# Substitutions in a Minibinder against a Sporulation Protein

The target is a sporulation protein, and the sequence below may be a single domain of it. Sporulation is the process by which certain bacteria form dormant, resistant spores.

Target sequence: MFENILASIGINSVKVETLVKNKSIHSNDTLEGIVRIEGGSSAQTINKISLTLVERYENPDKNSQFPVLENELQTFTLHTNVELKEHQTITEEFKFNIYEYEFKSEPKHLILKTHAYVGYSVDAYDEDKIVFK

The binder is a 77-residue helical minibinder. The trials begin from this design:

Starting binder sequence: DLVDMIVKETEKEAQEKGSSFDEEPFKRNAIAFVKQILEKLPGMDKLIIKMLQEKLKNIKNKLVIKQINIIIEAFQQ

Here is the predicted structure of the unmutated complex.
């Protein structure tokens, strides 16, 4: 959300895009792909990249102000600690084994959330839908 | 208007994150955001705070109120 506000006054933030090789997986598969990181208007440090697999499901409590809930299933960390120049693009590969999960709901809605931790600017985020068989 | 955009984007964020809101990264990002805003718009901190406080009077969503208060606190540092 801060990225959009900064862009409105001419400040471009770091951007992250995760490209998953296999978007259809089952238990004990390998999830692999790349994280593409694009520099913004100034040089920044990328401290780490967190990849978090979550279940996203409808809240059974109809009185809640939160109609959708998330259940965190697994987190994986890439330690990049790299200098990213203005408008430079870098790529980080990932490959991790996924566990057997206990899902709270049907149908299973699996999301891979990407969080790039930026040293001196706002962080960058991405989401990818994963089909769980 | 910058303040209107802060409110709009905060409402969107609260709707998208819901129960997955993580306050610690949000606070860190708000501090970085404010520093970048004040570099472009020096001396605007007090006016932006006042305008955000006025916007808060008409906001009922508790998560939006919390997020805007975090942003106000970042401007006050």
């Amino acid at each position: 959300m801060f990225e959009n506000i900064l862009a409105s006054i001419g400040i471009n933030s770091v951007k992250v895009e995760t490209l998953v090789k296999n978007k259809s997986i089952h238990s004990n598969d390998t999830l692999e792909g790349i994280v593409r990181i694009e520099g913004g208007s100034s040089a920044q440090t990328i401290n780490k990249i967190s990849l978090t697999l979550v279940e996203r499901y409808e809240n059974p409590d109809k009185n809640s102000q939160f109609p959708v809930l998330e259940n965190e299933l697994q987190t994986f960390t890439l330690h990049t600690n790299v200098e990213l120049k203005e408008h430079q693009t870098i790529t980080e590969e990932f490959k991790f084994n996924i566990y057997e999960y206990e899902f709270k709901s049907e149908p299973k809605h699996l999301i891979l959330k990407t969080h790039a931790y930026v040293g001196y600017s706002v962080d960058a985020y991405d989401e990818d839908k994963i089909v769980f068989k | 208007d910058l303040v209107d955009m802060i409110v709009k984007e905060t409402e969107k964020e609260a709707q998208e994150k819901g129960s997955s809101f993580d306050e610690e990264p949000f606070k860190r990002n708000a501090i970085a955001f404010v520093k970048q805003i004040l570099e472009k718009l020096p001396g605007m901190d007090k006016l932006i705070i006042k305008m955000l406080q006025e916007k808060l009077k008409n906001i009922k969503n508790k998560l939006v109120i919390k997020q805007i208060n975090i942003i106000i606190e970042a401007f006050q540092q």

The site on the target centers on a short helix near its start, where Phe2, Asn4, Ile5, Leu6, Ser8 and Ile9 offer a largely greasy surface next to Met1. Beside it lie a polar loop and strand edge, from Val118 to Tyr125, and a further patch around Phe66 to Glu70, Lys113 and His115. The binder covers this site mainly with its first two helices. Its Phe33 rests against target Phe2, Ile5 and Leu6, while its Arg28 forms a salt bridge with target Asp123.

All structures and binding outcomes described here are computed, not measured. Each trial applies its substitutions to the best design so far, called the reference.

## 1. Ile6 to Val and Arg28 to Met

Per the model, binding after Ile6 to Val and Arg28 to Met, relative to the reference, moves downward, and the starting design remains the reference. Position 6, in the first helix, touches target Ile5 with either side chain. Position 28, in the second helix, changes more: Arg28 contacts target Tyr117 and pairs with Asp123, whereas Met28 has no steady contact. Binder Thr10 and Pro25 also lose their contacts with target Met1 and His115. A likely reason is the lost charge pairing, since Met is uncharged, though the two substitutions are not separated.

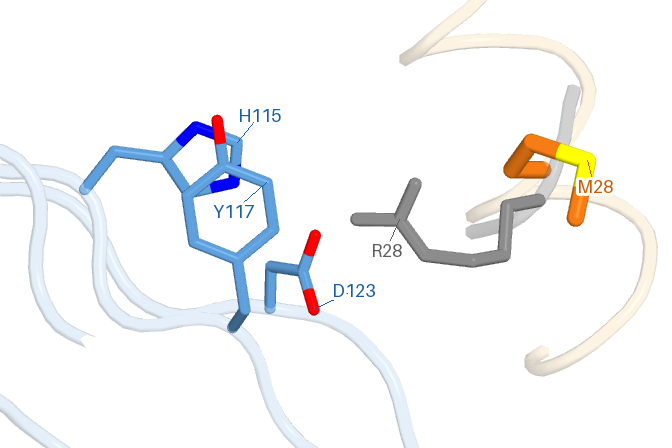
Close-up of Arg28 to Met, with the old side chain in gray, the new one in orange and target residues His115, Tyr117 and Asp123 in blue. Here and below, any dashes link polar atoms that lie close in one sampled model; a bond that most other predictions lack is treated as absent in the text.

## 2. Asn29 to Asp and Ile37 to Leu

As far as binding the target goes, Asn29 to Asp together with Ile37 to Leu is predicted to be beneficial, and the pair is carried into the reference. Both positions lie in the second helix. Asp29 keeps the hydrogen bonds to target Tyr125 and the backbone of Asp123, and rests against Phe2, Val122 and Tyr125. It also brings a negative charge close to that of Asp123, which would ordinarily be unfavorable. Leu37 keeps the contact with target Ile9 but gives up the one with Leu6. The contacts do not explain the gain, and neither substitution can claim it alone.

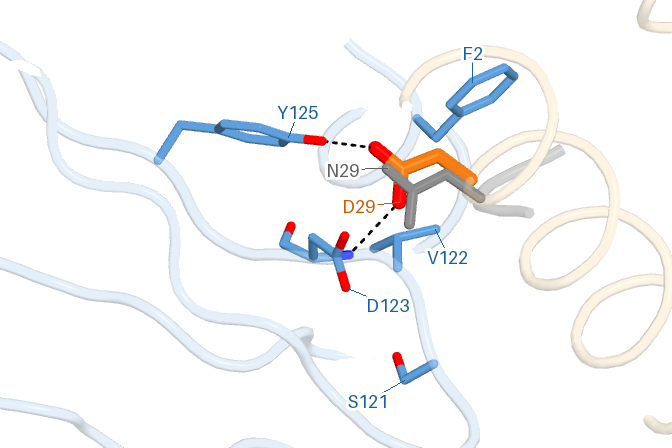
Close-up of Asn29 to Asp, with target residues Phe2, Ser121, Val122, Asp123 and Tyr125.

## 3. Gly18 to Phe

It seems from the prediction that Gly18 to Phe, when placed in the reference, is strongly unfavorable to binding; the reference stands. Gly18 sits in the loop between the first two helices and only grazes target Phe66. With Phe18, the model finds no placement it can trust, so no new contact can be read with assurance. The inference is one of size: glycine has no bulky side chain, and this tight spot may not accommodate a large ring.

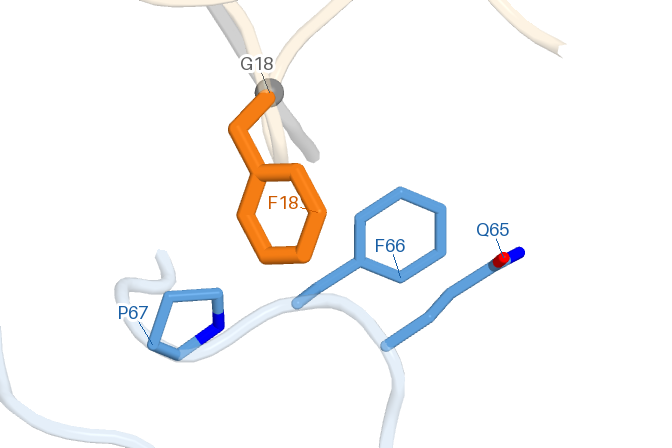
Close-up of Gly18 to Phe, laid onto the earlier design's pose, with target residues Gln65, Phe66 and Pro67.

## 4. Glu13 to Tyr and Gln67 to Ile

With Glu13 to Tyr and Gln67 to Ile, the binder is predicted to hold the target less firmly, so neither substitution is kept. Position 13, in the first helix, rests against target Met1 both before and after. Position 67, in the fourth helix, has no steady contact with the target in either form. Elsewhere, binder Asp29 gains a contact with target Asp123 and Thr10 loses its contact with Met1. These small shifts do not account clearly for the decline, and the trial cannot say which substitution causes it.

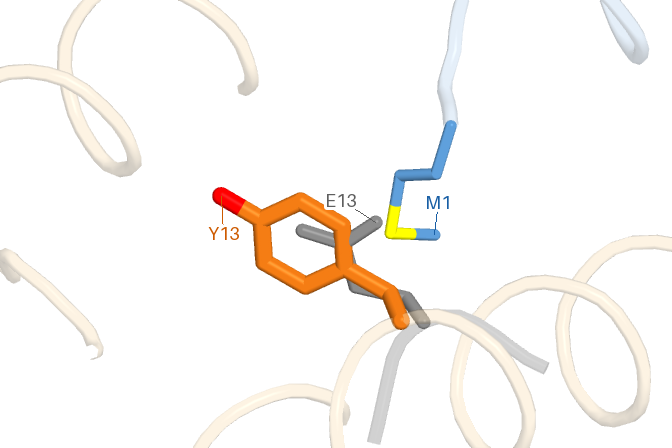
Close-up of Glu13 to Tyr, with target residue Met1.

## 5. Gly18 to Phe and Gln53 to Glu

Modeling suggests that, upon Gly18 to Phe and Gln53 to Glu, the binder loses much of its affinity for the target, and the reference is unchanged. Gly18 again starts with no more than a glancing contact with target Phe66, and Phe18 again lacks a dependable placement. Gln53, in the third helix, has no steady contact with the target, and the position of Glu53 is equally uncertain. Because Gly18 to Phe is also strongly unfavorable by itself in the prediction, its bulk is a sufficient explanation; any separate effect of Glu53 stays hidden.

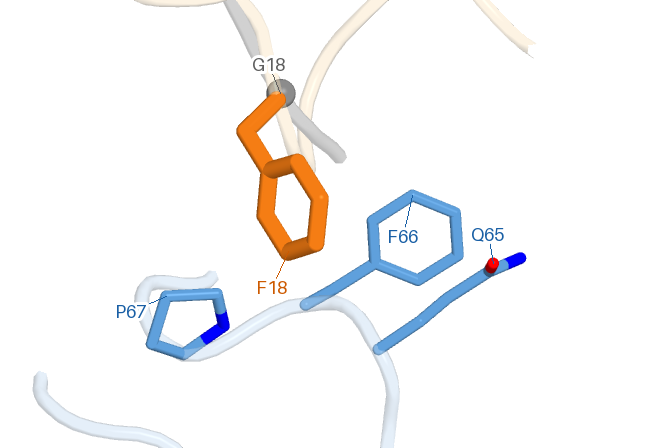
Close-up of Gly18 to Phe, laid onto the earlier design's pose, with target residues Gln65, Phe66 and Pro67.

## 6. Glu9 to Asp and Gly18 to Gln

Per the model, binding after Glu9 to Asp and Gly18 to Gln, relative to the reference, moves sharply downward, and the reference stays as it is. In the first helix, Glu9 touches target Met1, Asn4 and Ile5 and hydrogen-bonds to Asn4. Asp9 retains Met1 and Ile5 but loses Asn4 altogether, and binder Met5 also loses its contact there. Gln18, by contrast, gains contacts with target Phe66 and Pro67 and a hydrogen bond to the backbone of Val68. Asp has the same charge as Glu but is shorter, which may explain the lost reach to Asn4. The gains in the loop evidently do not compensate.

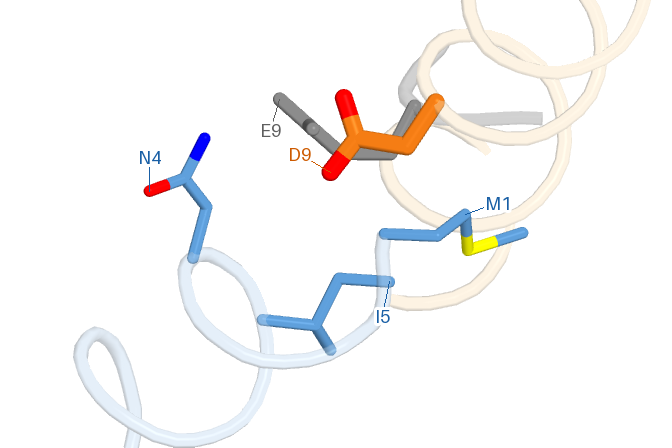
Close-up of Glu9 to Asp, with target residues Met1, Asn4 and Ile5.

## 7. Glu13 to Tyr and Gln36 to Leu

As far as binding the target goes, Glu13 to Tyr with Gln36 to Leu is predicted to be beneficial, and both enter the reference. Tyr13 touches target Met1, as Glu13 does. In the second helix, Gln36 contacts target Leu6, Ile11 and Ser121 and hydrogen-bonds to Ser121; Leu36 keeps only the contacts with Leu6 and Ser121. A nonpolar side chain of this size plausibly suits the neighboring Leu6 better, despite the lost hydrogen bond. Glu13 to Tyr appears in an unfavorable pair in trial 4, so the partner matters, but the gain still belongs to the two together.

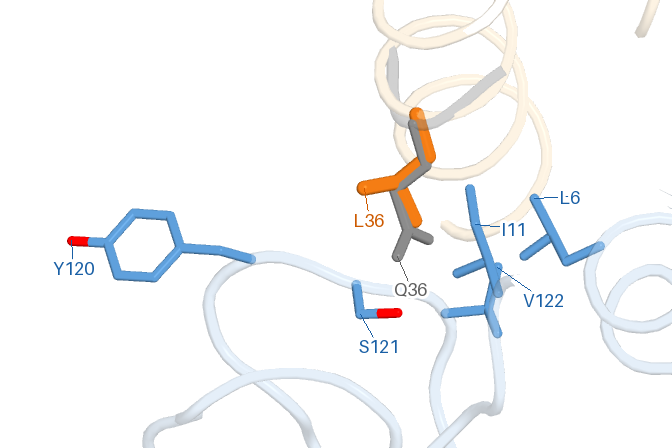
Close-up of Gln36 to Leu, with target residues Leu6, Ile11, Tyr120, Ser121 and Val122.

## 8. Asp29 to Met

It seems from the prediction that Asp29 to Met, when placed in the reference, is strongly unfavorable to binding, and Asp29 is retained. Asp29 hydrogen-bonds to target Tyr125 and to the backbone of Asp123, besides touching Phe2, Val122 and Tyr125. Met29 has no reliably modeled position. The probable reason is polarity: Met cannot replace the hydrogen bonds that Asp makes here, and removing the like charge near Asp123 does not make up for them.

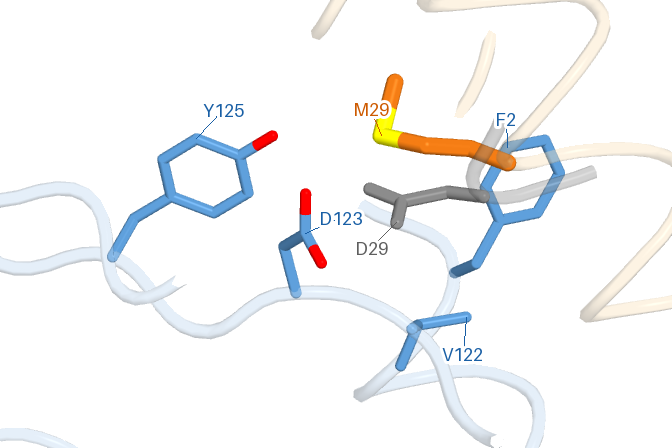
Close-up of Asp29 to Met, with target residues Phe2, Val122, Asp123 and Tyr125.

## 9. Phe26 to Leu and Ala32 to Gly

With Phe26 to Leu and Ala32 to Gly, the binder is predicted to hold the target far less firmly, and the reference remains in place. Both positions are in the second helix. Leu26 touches target Met1 and Phe2, just as Phe26 does, but without an aromatic ring. Gly32 merely skims Ser121 and Val122, which Ala32 contacts properly. Binder Leu36 and Leu37 gain contacts with target Ile11 and Ile9, yet the prediction still falls. Loss of side-chain surface at both positions is a reasonable inference, though their shares are unknown.

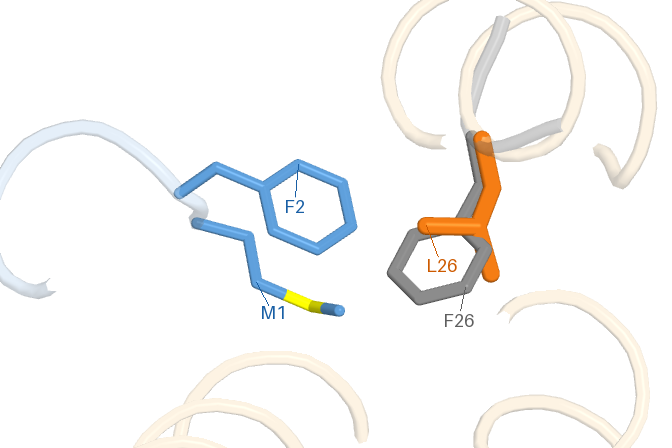
Close-up of Phe26 to Leu, with target residues Met1 and Phe2.

## 10. Ser20 to Lys and Arg28 to Asn

Modeling suggests that, upon Ser20 to Lys and Arg28 to Asn, the binder loses affinity for the target, and the reference is kept. In the loop, Ser20 hydrogen-bonds to target Glu70. Lys20 still touches Glu70 but comes close to Arg56, another positive charge. In the current reference, Arg28 pairs with target Asp123 and hydrogen-bonds to the backbone of Val118; Asn28 holds no steady contact. Binder Pro25 gains a contact with His115. Charge offers a likely reason, with repulsion introduced at one position and a salt bridge removed at the other, but the trial does not weigh them separately.

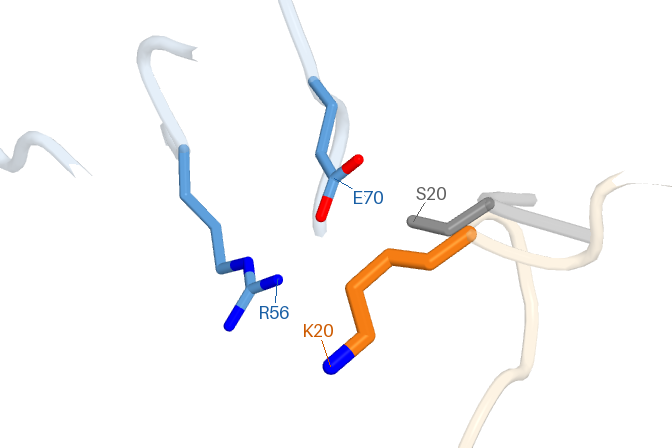
Close-up of Ser20 to Lys, with target residues Arg56 and Glu70.

## 11. Ile6 to Thr and Phe26 to Ile

Per the model, binding after Ile6 to Thr and Phe26 to Ile, relative to the reference, moves sharply downward, so neither is adopted. The contact partners do not change: position 6 still meets target Ile5, and position 26 still meets Met1 and Phe2. What changes is the character of the side chains. Thr is more polar than Ile beside a greasy residue, and Ile lacks the aromatic ring of Phe. Either could plausibly weaken the predicted interface, and the pair leaves them unresolved.

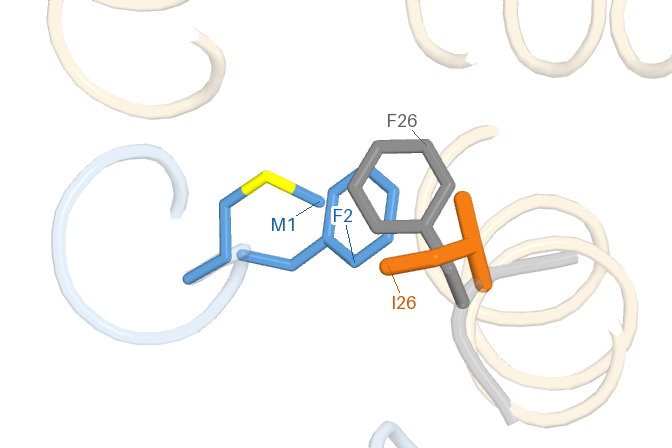
Close-up of Phe26 to Ile, with target residues Met1 and Phe2.

## 12. Glu9 to Val and Tyr13 to Leu

As far as binding the target goes, Glu9 to Val with Tyr13 to Leu is predicted to be strongly detrimental, and the reference is untouched. Both positions face the start of the target from the first helix. Glu9 hydrogen-bonds to target Asn4 and touches Met1, Asn4 and Ile5, while Tyr13 touches Met1. Neither Val9 nor Leu13 is placed with confidence. Val cannot make the side-chain hydrogen bond of Glu, which is a probable part of the loss; the contribution of Leu13 cannot be told apart.

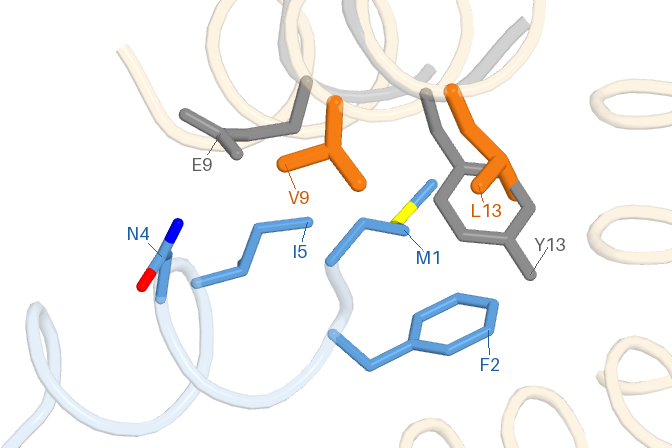
Close-up of Glu9 to Val and Tyr13 to Leu, laid onto the earlier design's pose, with target residues Met1, Phe2, Asn4 and Ile5.

## 13. Tyr13 to Trp and Leu36 to Trp

It seems from the prediction that Tyr13 to Trp and Leu36 to Trp, when placed in the reference, are together strongly unfavorable to binding, and the reference holds. Trp13 keeps target Met1 and adds Tyr125. Trp36 gives up Leu6 and Ser121 for a hydrogen bond to the backbone of Tyr120. Binder Leu37 and Leu63 gain contacts with Ile9 and Phe66, but Ser19 and Arg28 lose their hydrogen bonds to the backbone of Val68 and Val118. The size of Trp at position 36 may be what displaces the contact with Leu6, although the double change prevents a firm assignment.

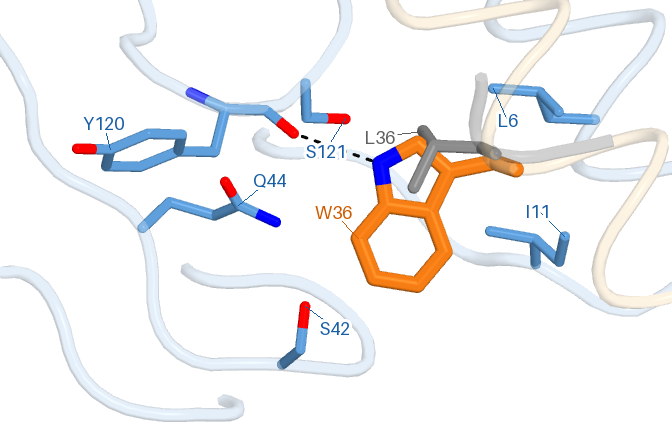
Close-up of Leu36 to Trp, with target residues Leu6, Ile11, Ser42, Gln44, Tyr120 and Ser121.

## 14. Arg28 to Lys and Asp29 to Asn

With Arg28 to Lys and Asp29 to Asn, the binder is predicted to hold the target far less firmly, and Arg28 and Asp29 both stay. Lys28 preserves the salt bridge with target Asp123 and hydrogen-bonds to the backbone of Val118 and Ser121. Asn29 likewise keeps the hydrogen bonds to Tyr125 and the backbone of Asp123, without the nearby like charge. Binder Ser19 loses its hydrogen bond to the backbone of Val68, and Ala32 its contact with Val122. These modest losses do not fully explain so large a drop.

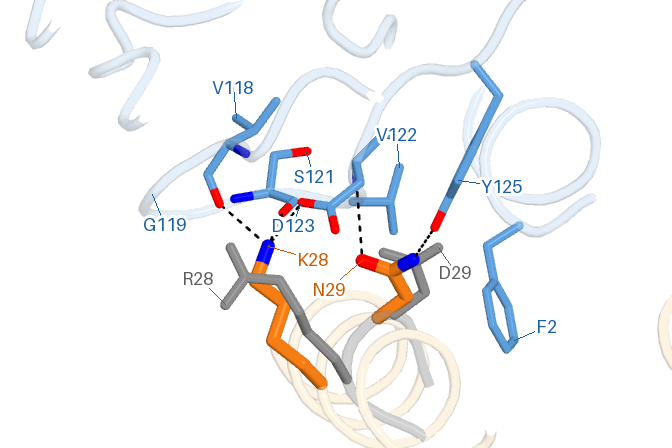
Close-up of Arg28 to Lys and Asp29 to Asn, with target residues Phe2, Val118, Gly119, Ser121, Val122, Asp123 and Tyr125.

## 15. Lys12 to Glu and Gln76 to Lys

Modeling suggests that, upon Lys12 to Glu and Gln76 to Lys, the binder retains its affinity for the target about unchanged; the pair is not carried forward. Position 12 lies in the first helix and position 76 in the fourth. Neither has a steady contact with the target before or after, even though the first substitution reverses a charge. The plain inference is that both side chains sit too far from the target to matter much.

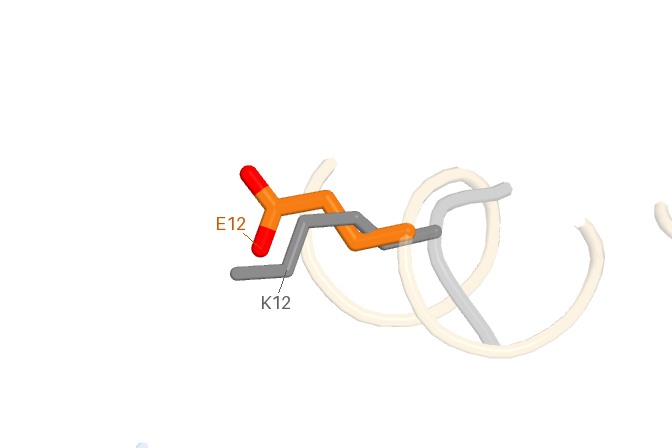
Close-up of Lys12 to Glu, with no target residue close enough to be drawn.

## 16. Gly18 to Val and Phe33 to Ile

Per the model, binding after Gly18 to Val and Phe33 to Ile, relative to the reference, moves sharply downward, and the reference is retained. Gly18 only brushes target Phe66, whereas Phe33, in the middle of the second helix, rests against Phe2, Ile5 and Leu6. Neither replacement has a trustworthy modeled position. Added bulk at the loop glycine and a lost aromatic ring at position 33 are both plausible causes, and the trial does not divide the effect between them.

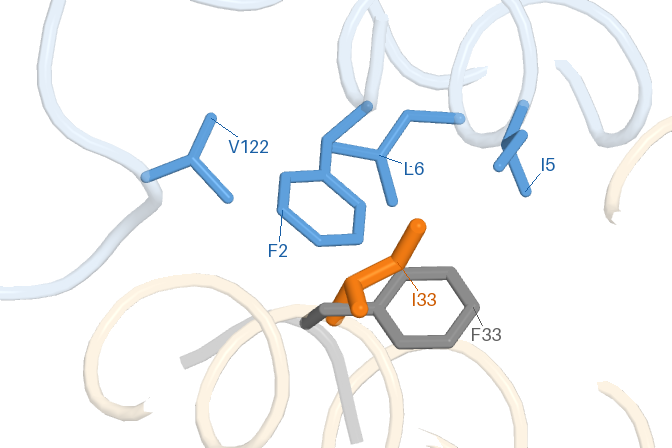
Close-up of Phe33 to Ile, with target residues Phe2, Ile5, Leu6 and Val122.

## 17. Thr10 to Met

As far as binding the target goes, Thr10 to Met is predicted to be detrimental, and Thr10 remains in the reference. Thr10 sits in the first helix against target Met1. Met10 keeps that contact and adds one with Phe2, so the larger, greasier side chain touches more of the target while the predicted binding weakens. The contacts do not explain this result.

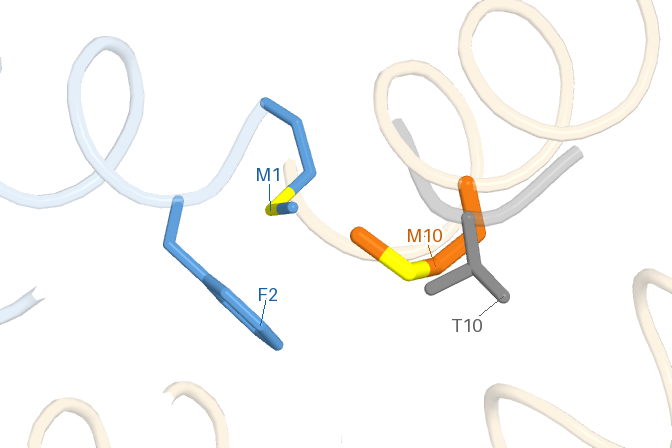
Close-up of Thr10 to Met, with target residues Met1 and Phe2.

## 18. Phe33 to Tyr and Leu36 to Ala

It seems from the prediction that Phe33 to Tyr and Leu36 to Ala, when placed in the reference, are together strongly unfavorable to binding, and neither is taken up. Phe33 contacts target Phe2, Ile5 and Leu6; Leu36 contacts Leu6 and Ser121. Both new side chains lack a confident placement. Tyr adds a polar hydroxyl group where the surroundings are greasy, and Ala offers much less nonpolar surface than Leu. Either change could contribute to the predicted loss.

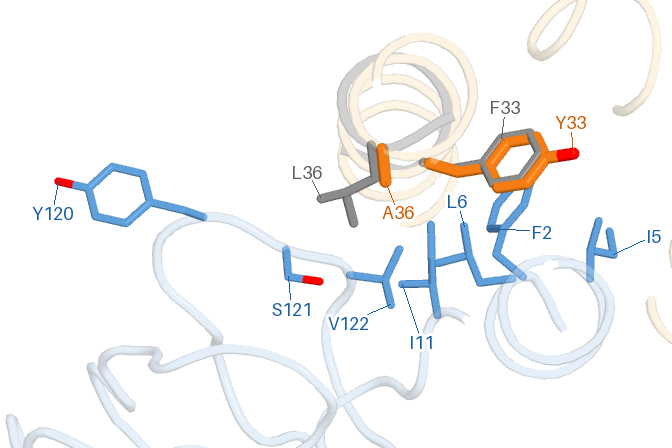
Close-up of Phe33 to Tyr and Leu36 to Ala, with target residues Phe2, Ile5, Leu6, Ile11, Tyr120, Ser121 and Val122.

## 19. Ala32 to Phe

With Ala32 to Phe, the binder is predicted to hold the target more firmly, and the substitution enters the reference. Ala32, in the second helix, touches target Ser121 and Val122. Phe32 keeps Ser121, exchanges Val122 for Tyr120, and is accompanied by a new contact between binder Leu37 and target Ile9. As the only substitution in the trial, it accounts for the predicted gain. A larger aromatic surface beside Tyr120 is the likely reason.

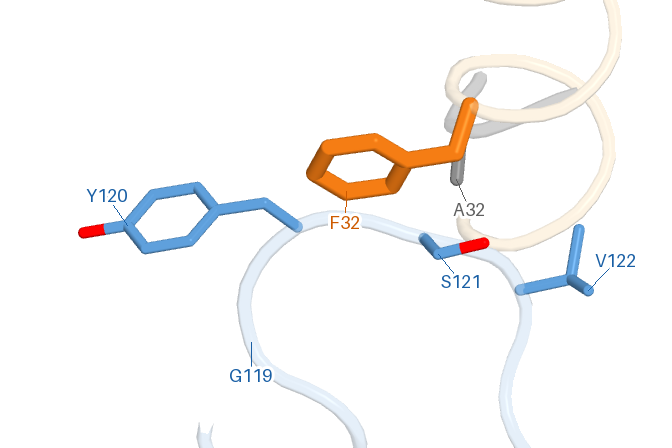
Close-up of Ala32 to Phe, with target residues Gly119, Tyr120, Ser121 and Val122.

## The final design

The last reference is the best design overall. It differs from the starting binder by Glu13 to Tyr, Asn29 to Asp, Ala32 to Phe, Gln36 to Leu and Ile37 to Leu, and its predicted binding is far better than that of the start.

Final binder sequence: DLVDMIVKETEKYAQEKGSSFDEEPFKRDAIFFVKLLLEKLPGMDKLIIKMLQEKLKNIKNKLVIKQINIIIEAFQQ

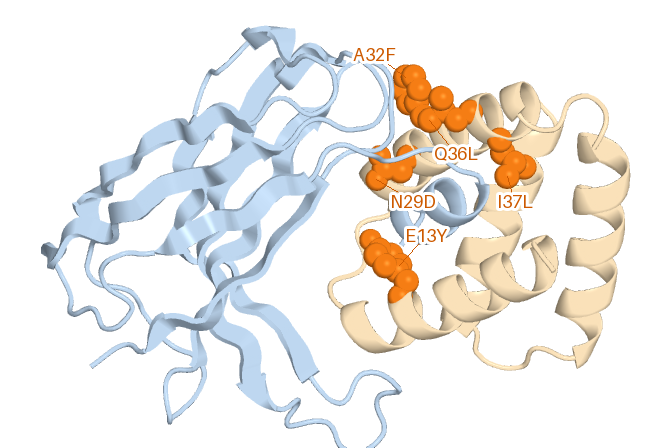
The whole final complex, with the target in pale blue, the binder in pale orange and the side chains that differ from the start as orange spheres.

## What this target wants from a binder

The predictions favor a second helix that is greasy toward the target's first helix and polar toward its Val118 to Tyr125 segment. Phe33 and Phe26 meet the greasy part, and every replacement tried there accompanies a large predicted loss, though always alongside another substitution. Position 36 appears to want a nonpolar side chain of middle size: Leu appears in a favorable pair, Ala and Trp in unfavorable ones. Position 32 favors Phe, the clearest single gain.

At the polar edge, Arg28 is best left alone. Met and Asn remove its charge, and even Lys, which keeps the salt bridge, appears in a strongly unfavorable pair. Position 29 needs a side chain that can hydrogen-bond; Met alone is strongly unfavorable, and Asp is favored over Asn only in paired trials.

On the first helix, the predictions favor keeping Glu9, which reaches target Asn4, and Thr10, where Met weakens binding despite an extra contact. Tyr13 belongs to the best design, but its own effect is unproven. In the loop, Gly18 is best kept: Phe alone is strongly unfavorable, and Gln and Val fare no better in pairs. More contacts do not guarantee stronger predicted binding, and positions away from the target, such as 12 and 76, offer little to gain.